The target was the UPF0102 protein UX39_C0002G0045 from Candidatus Magasanikbacteria. Its site comprised strands and loops beside a helix, mixing hydrophobic side chains with histidines and arginines. The binder was a nanobody, numbered sequentially rather than by an antibody convention. All structures and binding effects were computed, not measured, and may be mistaken.

Target sequence: MAQGGNTKLTLGRWGEEQAAHYIRGLGFNVLERNFFARVGELDIVAQRHGVLNFFEVKTRRNASHGTHESVTAGKRHRFACAVRVYLQRRRVPHDHPCQCGVITVVGFPGGPCAITLWYLSTFDLTWF

Starting nanobody, the first baseline: EVQLVESGGGLVQAGGSLRLSCVASGISIDGDFMAWYRQPPGNERDWVATIYGDSTAYADSVKGRFTVSRDNAKNTLYLQMNSLEPEDTATYYCWDLFYSIWGQGTLVTVSS

Predicted structure:
């Protein structure tokens, strides 16, 4: 819902902006946002030291209701498939250094904002 | 129409230097995420160096000897290669992430 006549931001869009600012503070450059494939999505594609980083952003208003925020094997699979589609479309060689992660944003516009970055293990990525 | 064209390869003695160029046409490479790769004879392509804006990164095997740079006015990516070794013998390719294109390559041969 709009406030003060300004452009309304969904919680998800707000969370993605916070995540982008957060990783820029860690030395990343954001290359692309909001890549969609039939099988999944990538919220942020970034680089640091020549390594391509693929991030999914999860936003929620508070941490006390995180049980439905548990990432299922199916959700990780869809994210991994989206990464594979991205690599194919951009013609990225298989041996280019890459990492995958999840950024959790807890908060809301005008309120507190807590951000955590979690890297996925290579075990989680071997399925794609 | 849209293409990347590498040049500057050739035969050079070990310890020597070469400067490779990658000229883009039909697109602007200003600020793009771009990389140099090389394919040694009989081997797979290996990452060499990456540039994005002013940020650069190098494979360990070339760090300190190779420098990637870009001249936006000439729409050209460069790879300065110093202290060349026979192991650097390869076809060198440039690649642009945003436009998803590769050049056709330029051969570098380093003699011992």
């Amino acid at each position: 819902m709009a406030q003060g006549g300004n452009t309304k931001l969904t919680l998800g869009r707000w969370g993605e902006e916070q995540a982008a600012h957060y990783i820029r503070g860690l030395g990343f450059n954001v290359l692309e946002r909001n890549f969609f494939a039939r099988v999944g999505e990538l919220d942020i594609v970034a680089q640091r030291h020549g390594v391509l980083n693929f991030f999914e952003v999860k936003t929620r208003r508070n941490a006390s209701h995180g049980t439905h925020e548990s990432v299922t094997a199916g959700k990780r699979h869809r994210f991994a498939c989206a990464v594979r589609v991205y690599l194919q479309r951009r013609r990225v060689p298989h041996d280019h250094p890459c990492q995958c992660g999840v950024i959790t944003v807890v908060g809301f516009p005008g309120g507190p904002c807590a951000i955590t970055l979690w890297y996925l293990s290579t075990f989680d990525l071997t399925w794609f | 129409e849209v293409q990347l064209v590498e040049s500057g390869g050739g035969l050079v003695q070990a310890g020597g230097s070469l400067r490779l160029s990658c000229v883009a046409s039909g697109i602007s490479i200003d600020g793009d995420f771009m990389a140099w790769y090389r394919q040694p004879p009989g081997n797979e392509r290996d990452w060499v160096a990456t540039i994005y804006g002013d940020s650069t990164a190098y494979a360990d095997s070339v760090k300190g000897r190779f420098t990637v740079s870009r001249d936006n006015a000439k729409n050209t990516l460069y790879l300065q290669m110093n202290s060349l070794e026979p192991e650097d013998t390869a076809t060198y390719y440039c690649w642009d992430l945003f436009y998803s294109i590769w050049g056709q390559g330029t051969l570098v041969t380093v003699s011992s």

## Mutant 1: L97I, S100Y

In the binder's CDR3, Leu97 lay against target Tyr86 and Arg90, while Ser100 touched Arg90 and hydrogen-bonded to the Arg89 backbone. The predicted result of L97I and S100Y was a large loss in affinity. No reliable complex emerged, perhaps because branching or bulk fitted poorly beside the helix. The baseline stood.

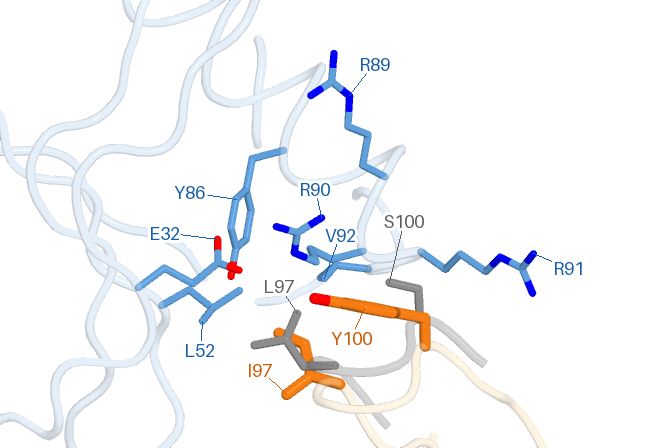
L97I and S100Y near target Tyr86, Arg89 and Arg90, with old side chains gray, new ones orange and target residues blue. In every panel, a dashed line is a polar contact in that particular model; the discussion ignores those that don't recur across predictions.

## Mutant 2: S100A

S100A alone removed the hydroxyl from the serine beside target Arg89 and Arg90. It favored predicted binding and became the baseline. Ala100 still rested on Arg90 without the hydrogen bond, suggesting that a small nonpolar group suited the arginine's aliphatic stem better.

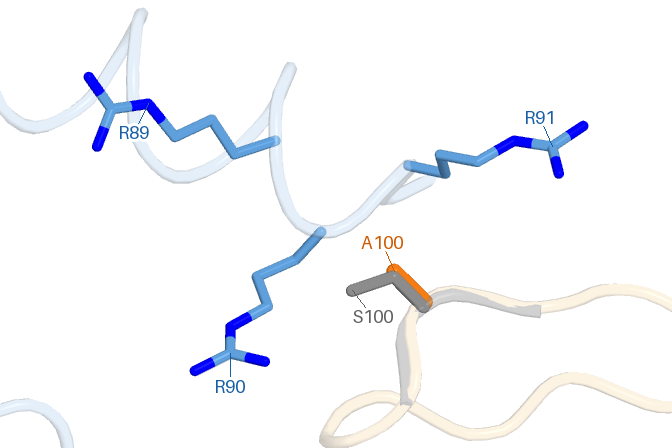
S100A beside target Arg89, Arg90 and Arg91.

## Mutant 3: T50G, A100S

T50G stripped the CDR2 side chain that touched target Gly50, and A100S restored serine beside Arg90. The pair greatly worsened modelled binding, left no dependable pose and was discarded. Because this mutant differed from the starting design only by T50G, the threonine probably supplied necessary packing or supported its own strand.

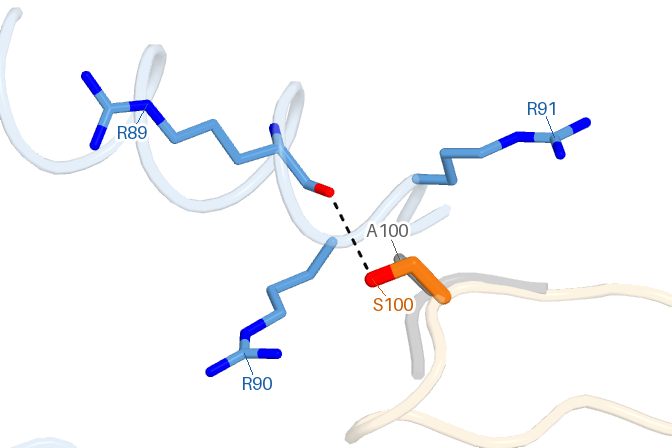
A100S beside target Arg89, Arg90 and Arg91.

## Mutant 4: Y52L, S55Y

Y52L replaced a CDR2 ring covering target Asn29, Leu31 and Gln47, and S55Y enlarged a serine hydrogen-bonded to Gln47. Affinity was predicted to fall sharply, so neither was kept. The binder had no credible placement, possibly because leucine covered less of the strands or tyrosine crowded Gln47.

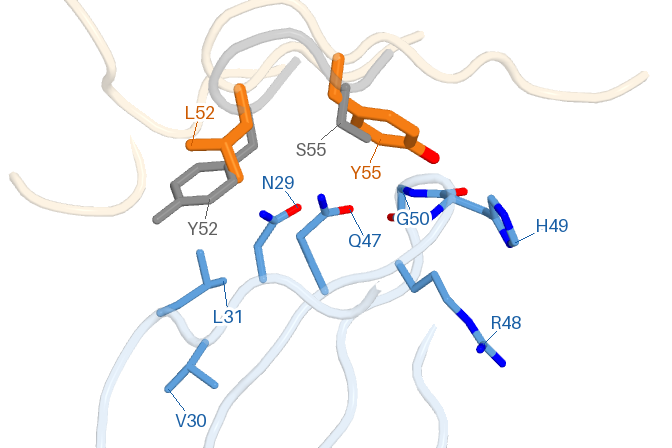
Y52L and S55Y near target Asn29, Leu31 and Gln47.

## Mutant 5: F33M, T50Y, S55Q

Phe33 in CDR1 contacted target Leu31, Gln47, Leu52 and His96, while Thr50 met Gly50 and Ser55 bonded to Gln47. Together, F33M, T50Y and S55Q strongly disfavored computed binding and were dropped. The pose was uncertain; losing a central ring and adding bulk against the target's glycine were both plausible causes.

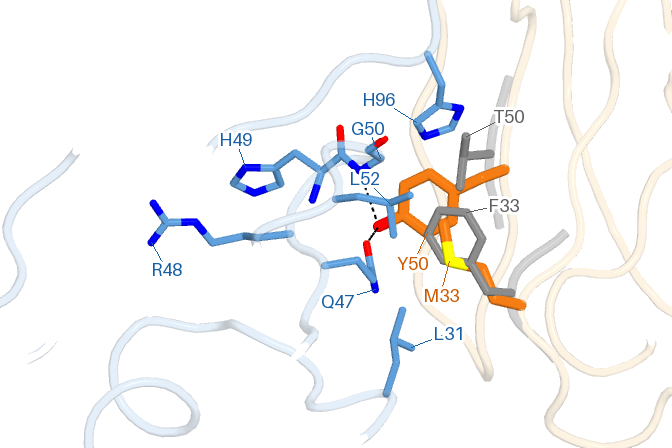
F33M and T50Y near target Leu31, Gly50, Leu52 and His96.

## Mutant 6: T50H, A57H, A100E

T50H, A57H and A100E enlarged small residues touching target Gly50, His49 and Arg90, respectively. Modelled binding became much worse, and the baseline remained. No trustworthy arrangement was found. Although glutamate can pair with arginine, these closely apposed surfaces may have lacked room.

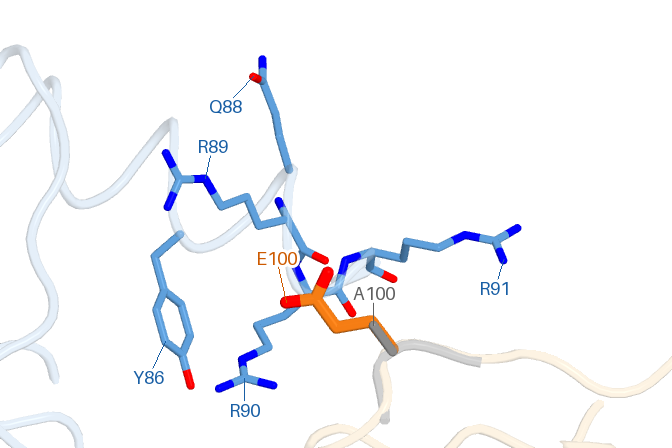
A100E near target Arg89 and Arg90, with the mutant overlaid on the earlier design's pose.

## Mutant 7: F98D, A100E

F98D and A100E made CDR3 more acidic. In the baseline, Phe98 touched target Leu31 and bonded through its backbone to Arg90, which Ala100 also contacted. A large drop in affinity was predicted, and the pair was rejected. With no settled pose, the reason was unclear, but charge complementarity may not have repaid the lost nonpolar contact.

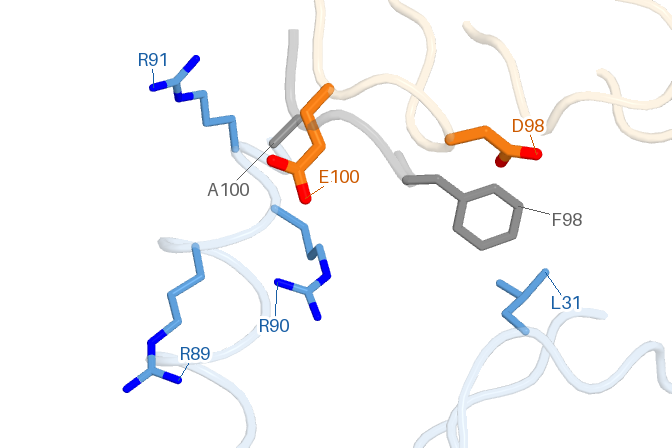
F98D and A100E near target Leu31, Arg89 and Arg90.

## Mutant 8: Y52W, F98M, Y99W

Y52W and F98M altered two rings that contacted target Leu31, while Y99W changed a residue with no consistent target contact. The combination weighed heavily against predicted binding and was set aside. It gave no reliable complex, hinting that shape mattered here beyond hydrophobicity.

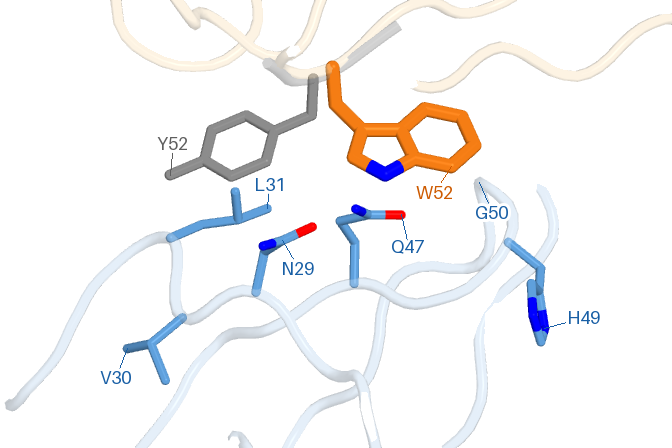
Y52W near target Asn29, Leu31 and Gln47.

## Mutant 9: L97R, I101W

L97R replaced the leucine against target Tyr86 and Arg90, and I101W enlarged a residue that only grazed Arg91. Computed binding deteriorated greatly, leaving the baseline unchanged. The binder could not be placed with confidence, conceivably because Arg97 brought positive charge toward an arginine-rich surface.

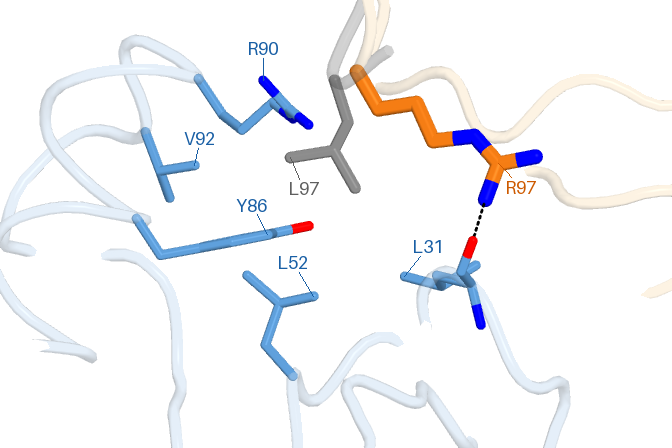
L97R near target Tyr86, Arg90 and Val92.

## Mutant 10: Y52D, A57L, L97R

Y52D removed the ring over target Asn29, Leu31 and Gln47, A57L added bulk at His49, and L97R again replaced the leucine at Tyr86 and Arg90. The expected loss in affinity was large, and none was retained. No convincing pose remained; lost packing, crowding or repulsion could each have contributed.

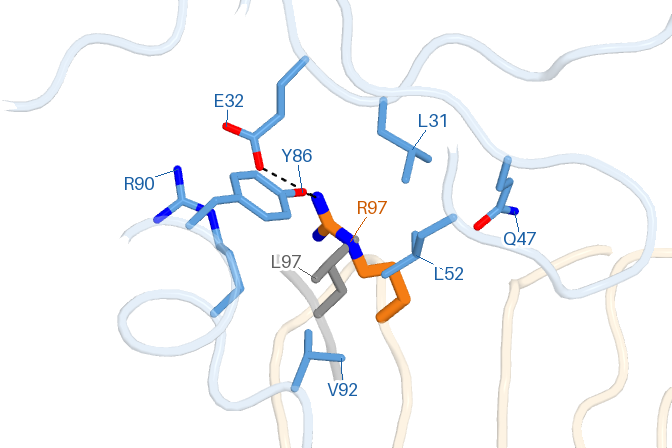
L97R near target Leu31, Tyr86 and Arg90.

## Mutant 11: A57Q

A57Q alone lengthened the CDR2 alanine resting on target His49. It strongly disfavored predicted binding and was not adopted. Gln57 still touched His49, so the contacts did not explain the decline, although a long polar side chain may have been costly to accommodate there.

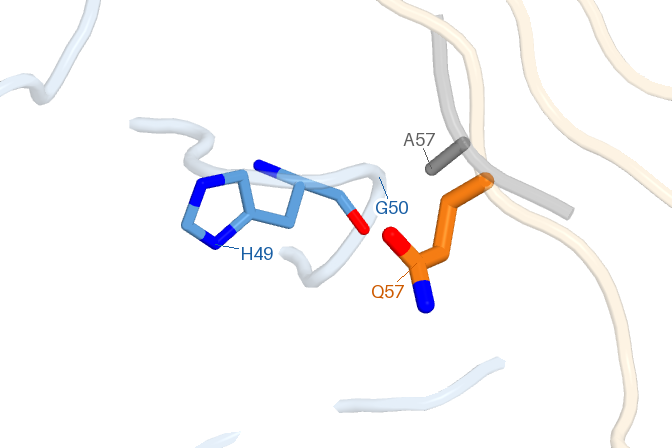
A57Q beside target His49 and Gly50.

## Mutant 12: Y52F, A57T

Y52F removed the hydroxyl from the ring over target Asn29, Leu31 and Gln47, while A57T enlarged the alanine at His49. The pair worsened modelled binding, and the baseline stood. Phe52 kept the same partners, and Thr57 touched His49 and hydrogen-bonded to its backbone, but binder Phe98 lost contact with Leu31. The new bond apparently did not offset the other changes.

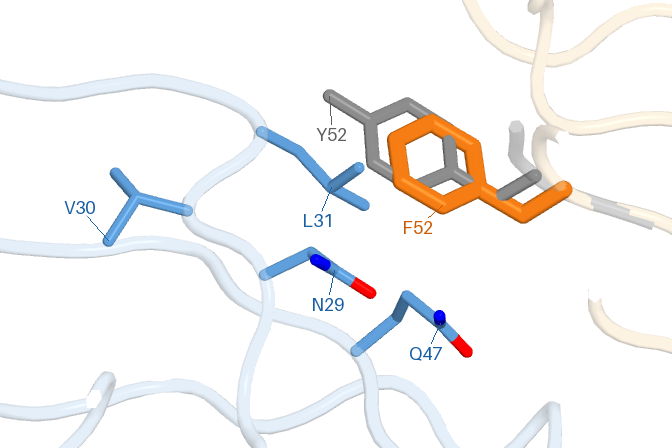
Y52F near target Asn29, Leu31 and Gln47.

## Mutant 13: G31N, S55D

G31N changed a CDR1 residue with no steady target contact, and S55D replaced the serine bonded to target Gln47. A gain in affinity was predicted, and both entered the baseline. Asp55 kept the Gln47 bond, packed against His49 and hydrogen-bonded to its side chain and backbone, while binder Phe33 reached target Gly50. A short carboxylate plausibly suited these hydrogen-bond donors. Asn31 made no lasting contact, though an indirect contribution could not be excluded.

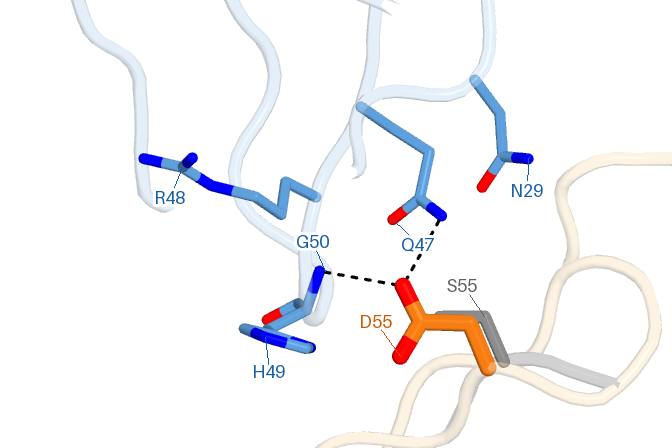
S55D near target Gln47 and His49.

## Mutant 14: F33N, Y52Q

F33N and Y52Q exchanged rings for amides. Phe33 had touched target Leu31, Gln47, Gly50, Leu52 and His96, and Tyr52 had covered Asn29, Leu31 and Gln47. The mutations were highly unfavorable to computed binding and were discarded. No dependable complex formed, probably because amides could not replace the aromatic cover over the leucines.

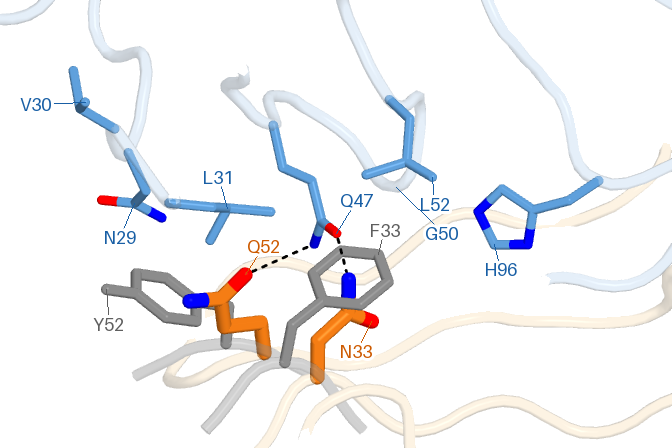
F33N and Y52Q near target Leu31, Gln47, Leu52 and His96.

## Mutant 15: D32H, F33Y, A57G

D32H changed a residue without regular target contact, F33Y added a hydroxyl to the ring among target Leu31, Gln47, Gly50, Leu52 and His96, and A57G removed the methyl against His49. Modelled binding improved, making this the baseline. Tyr33 retained most of the packing and hydrogen-bonded to His96 and the Gly50 backbone. Gly57 only brushed His49 and Gly50, and His32 had no steady partner. Elsewhere, binder Tyr37 gained packing on His96, while Trp95 lost packing on Arg91. The new bonds and reduced bulk may both have helped, but no mutation was isolated.

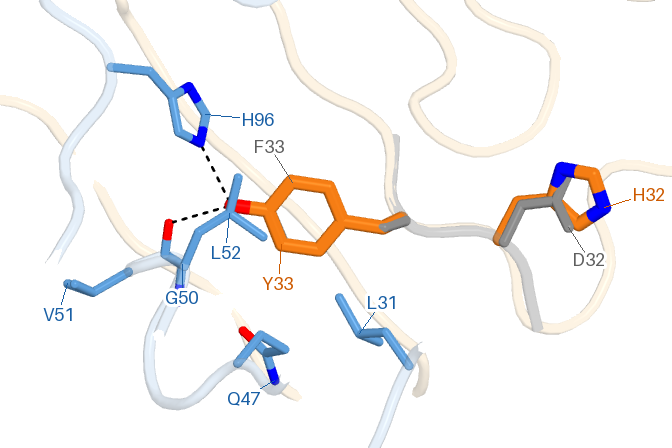
F33Y and D32H with target Leu31, Gly50, Leu52 and His96.

## Mutant 16: Y52T, G57S, A100W

Y52T shortened the residue over target Asn29, Leu31 and Gln47, G57S added a side chain near His49, and A100W enlarged the alanine against Arg90 and Arg91. Predicted affinity fell steeply, and the baseline was retained. No credible pose was obtained, consistent with lost aromatic packing or crowding at either small position.

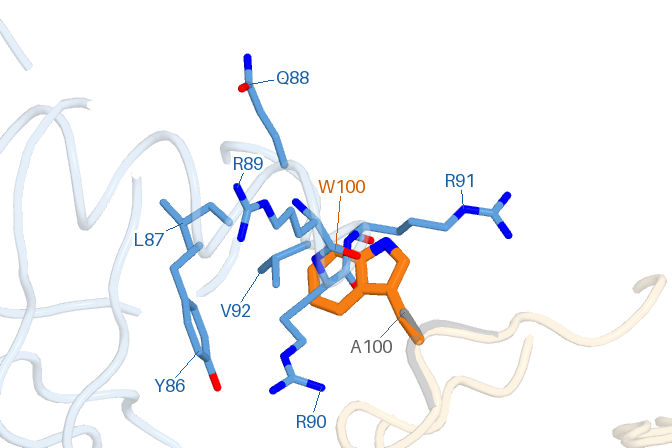
A100W near target Arg89, Arg90 and Arg91, with the mutant overlaid on the earlier design's pose.

## The final design and the target's preferences

Mutant 15 was the best design, carrying G31N, D32H, F33Y, S55D, A57G and S100A. Its modelled interface was confident, and its predicted binding far exceeded that of the starting nanobody.

Final sequence: EVQLVESGGGLVQAGGSLRLSCVASGISIDNHYMAWYRQPPGNERDWVATIYGDDTGYADSVKGRFTVSRDNAKNTLYLQMNSLEPEDTATYYCWDLFYAIWGQGTLVTVSS

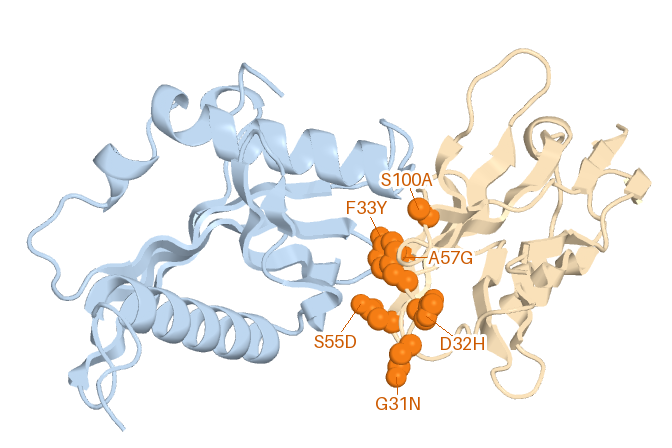
The final complex, with the target pale blue, the binder pale orange and side chains differing from the start as orange spheres.

The predictions favored aromatic rings at binder positions 33, 52 and 98 around target Leu31, with Tyr33 also bonding to Gly50 and His96. Beside the target's Gln47–Gly50 turn, they favored Thr50, a short acceptor such as Asp55, and glycine or alanine at 57. Against Arg90, they favored nonpolar Leu97 and small Ala100. Binder Tyr37, Trp47, Trp95 and Trp102 contacted the stretch from Arg90 to Pro97 but were never varied.

Designs were predicted to fare poorly when they lost the aromatic rings, removed the side chain at 50, added bulk at 50, 57 or 100, or placed charge at 97, 98 or 100. Most of these mutations were tested only in combination, so their individual costs remained uncertain.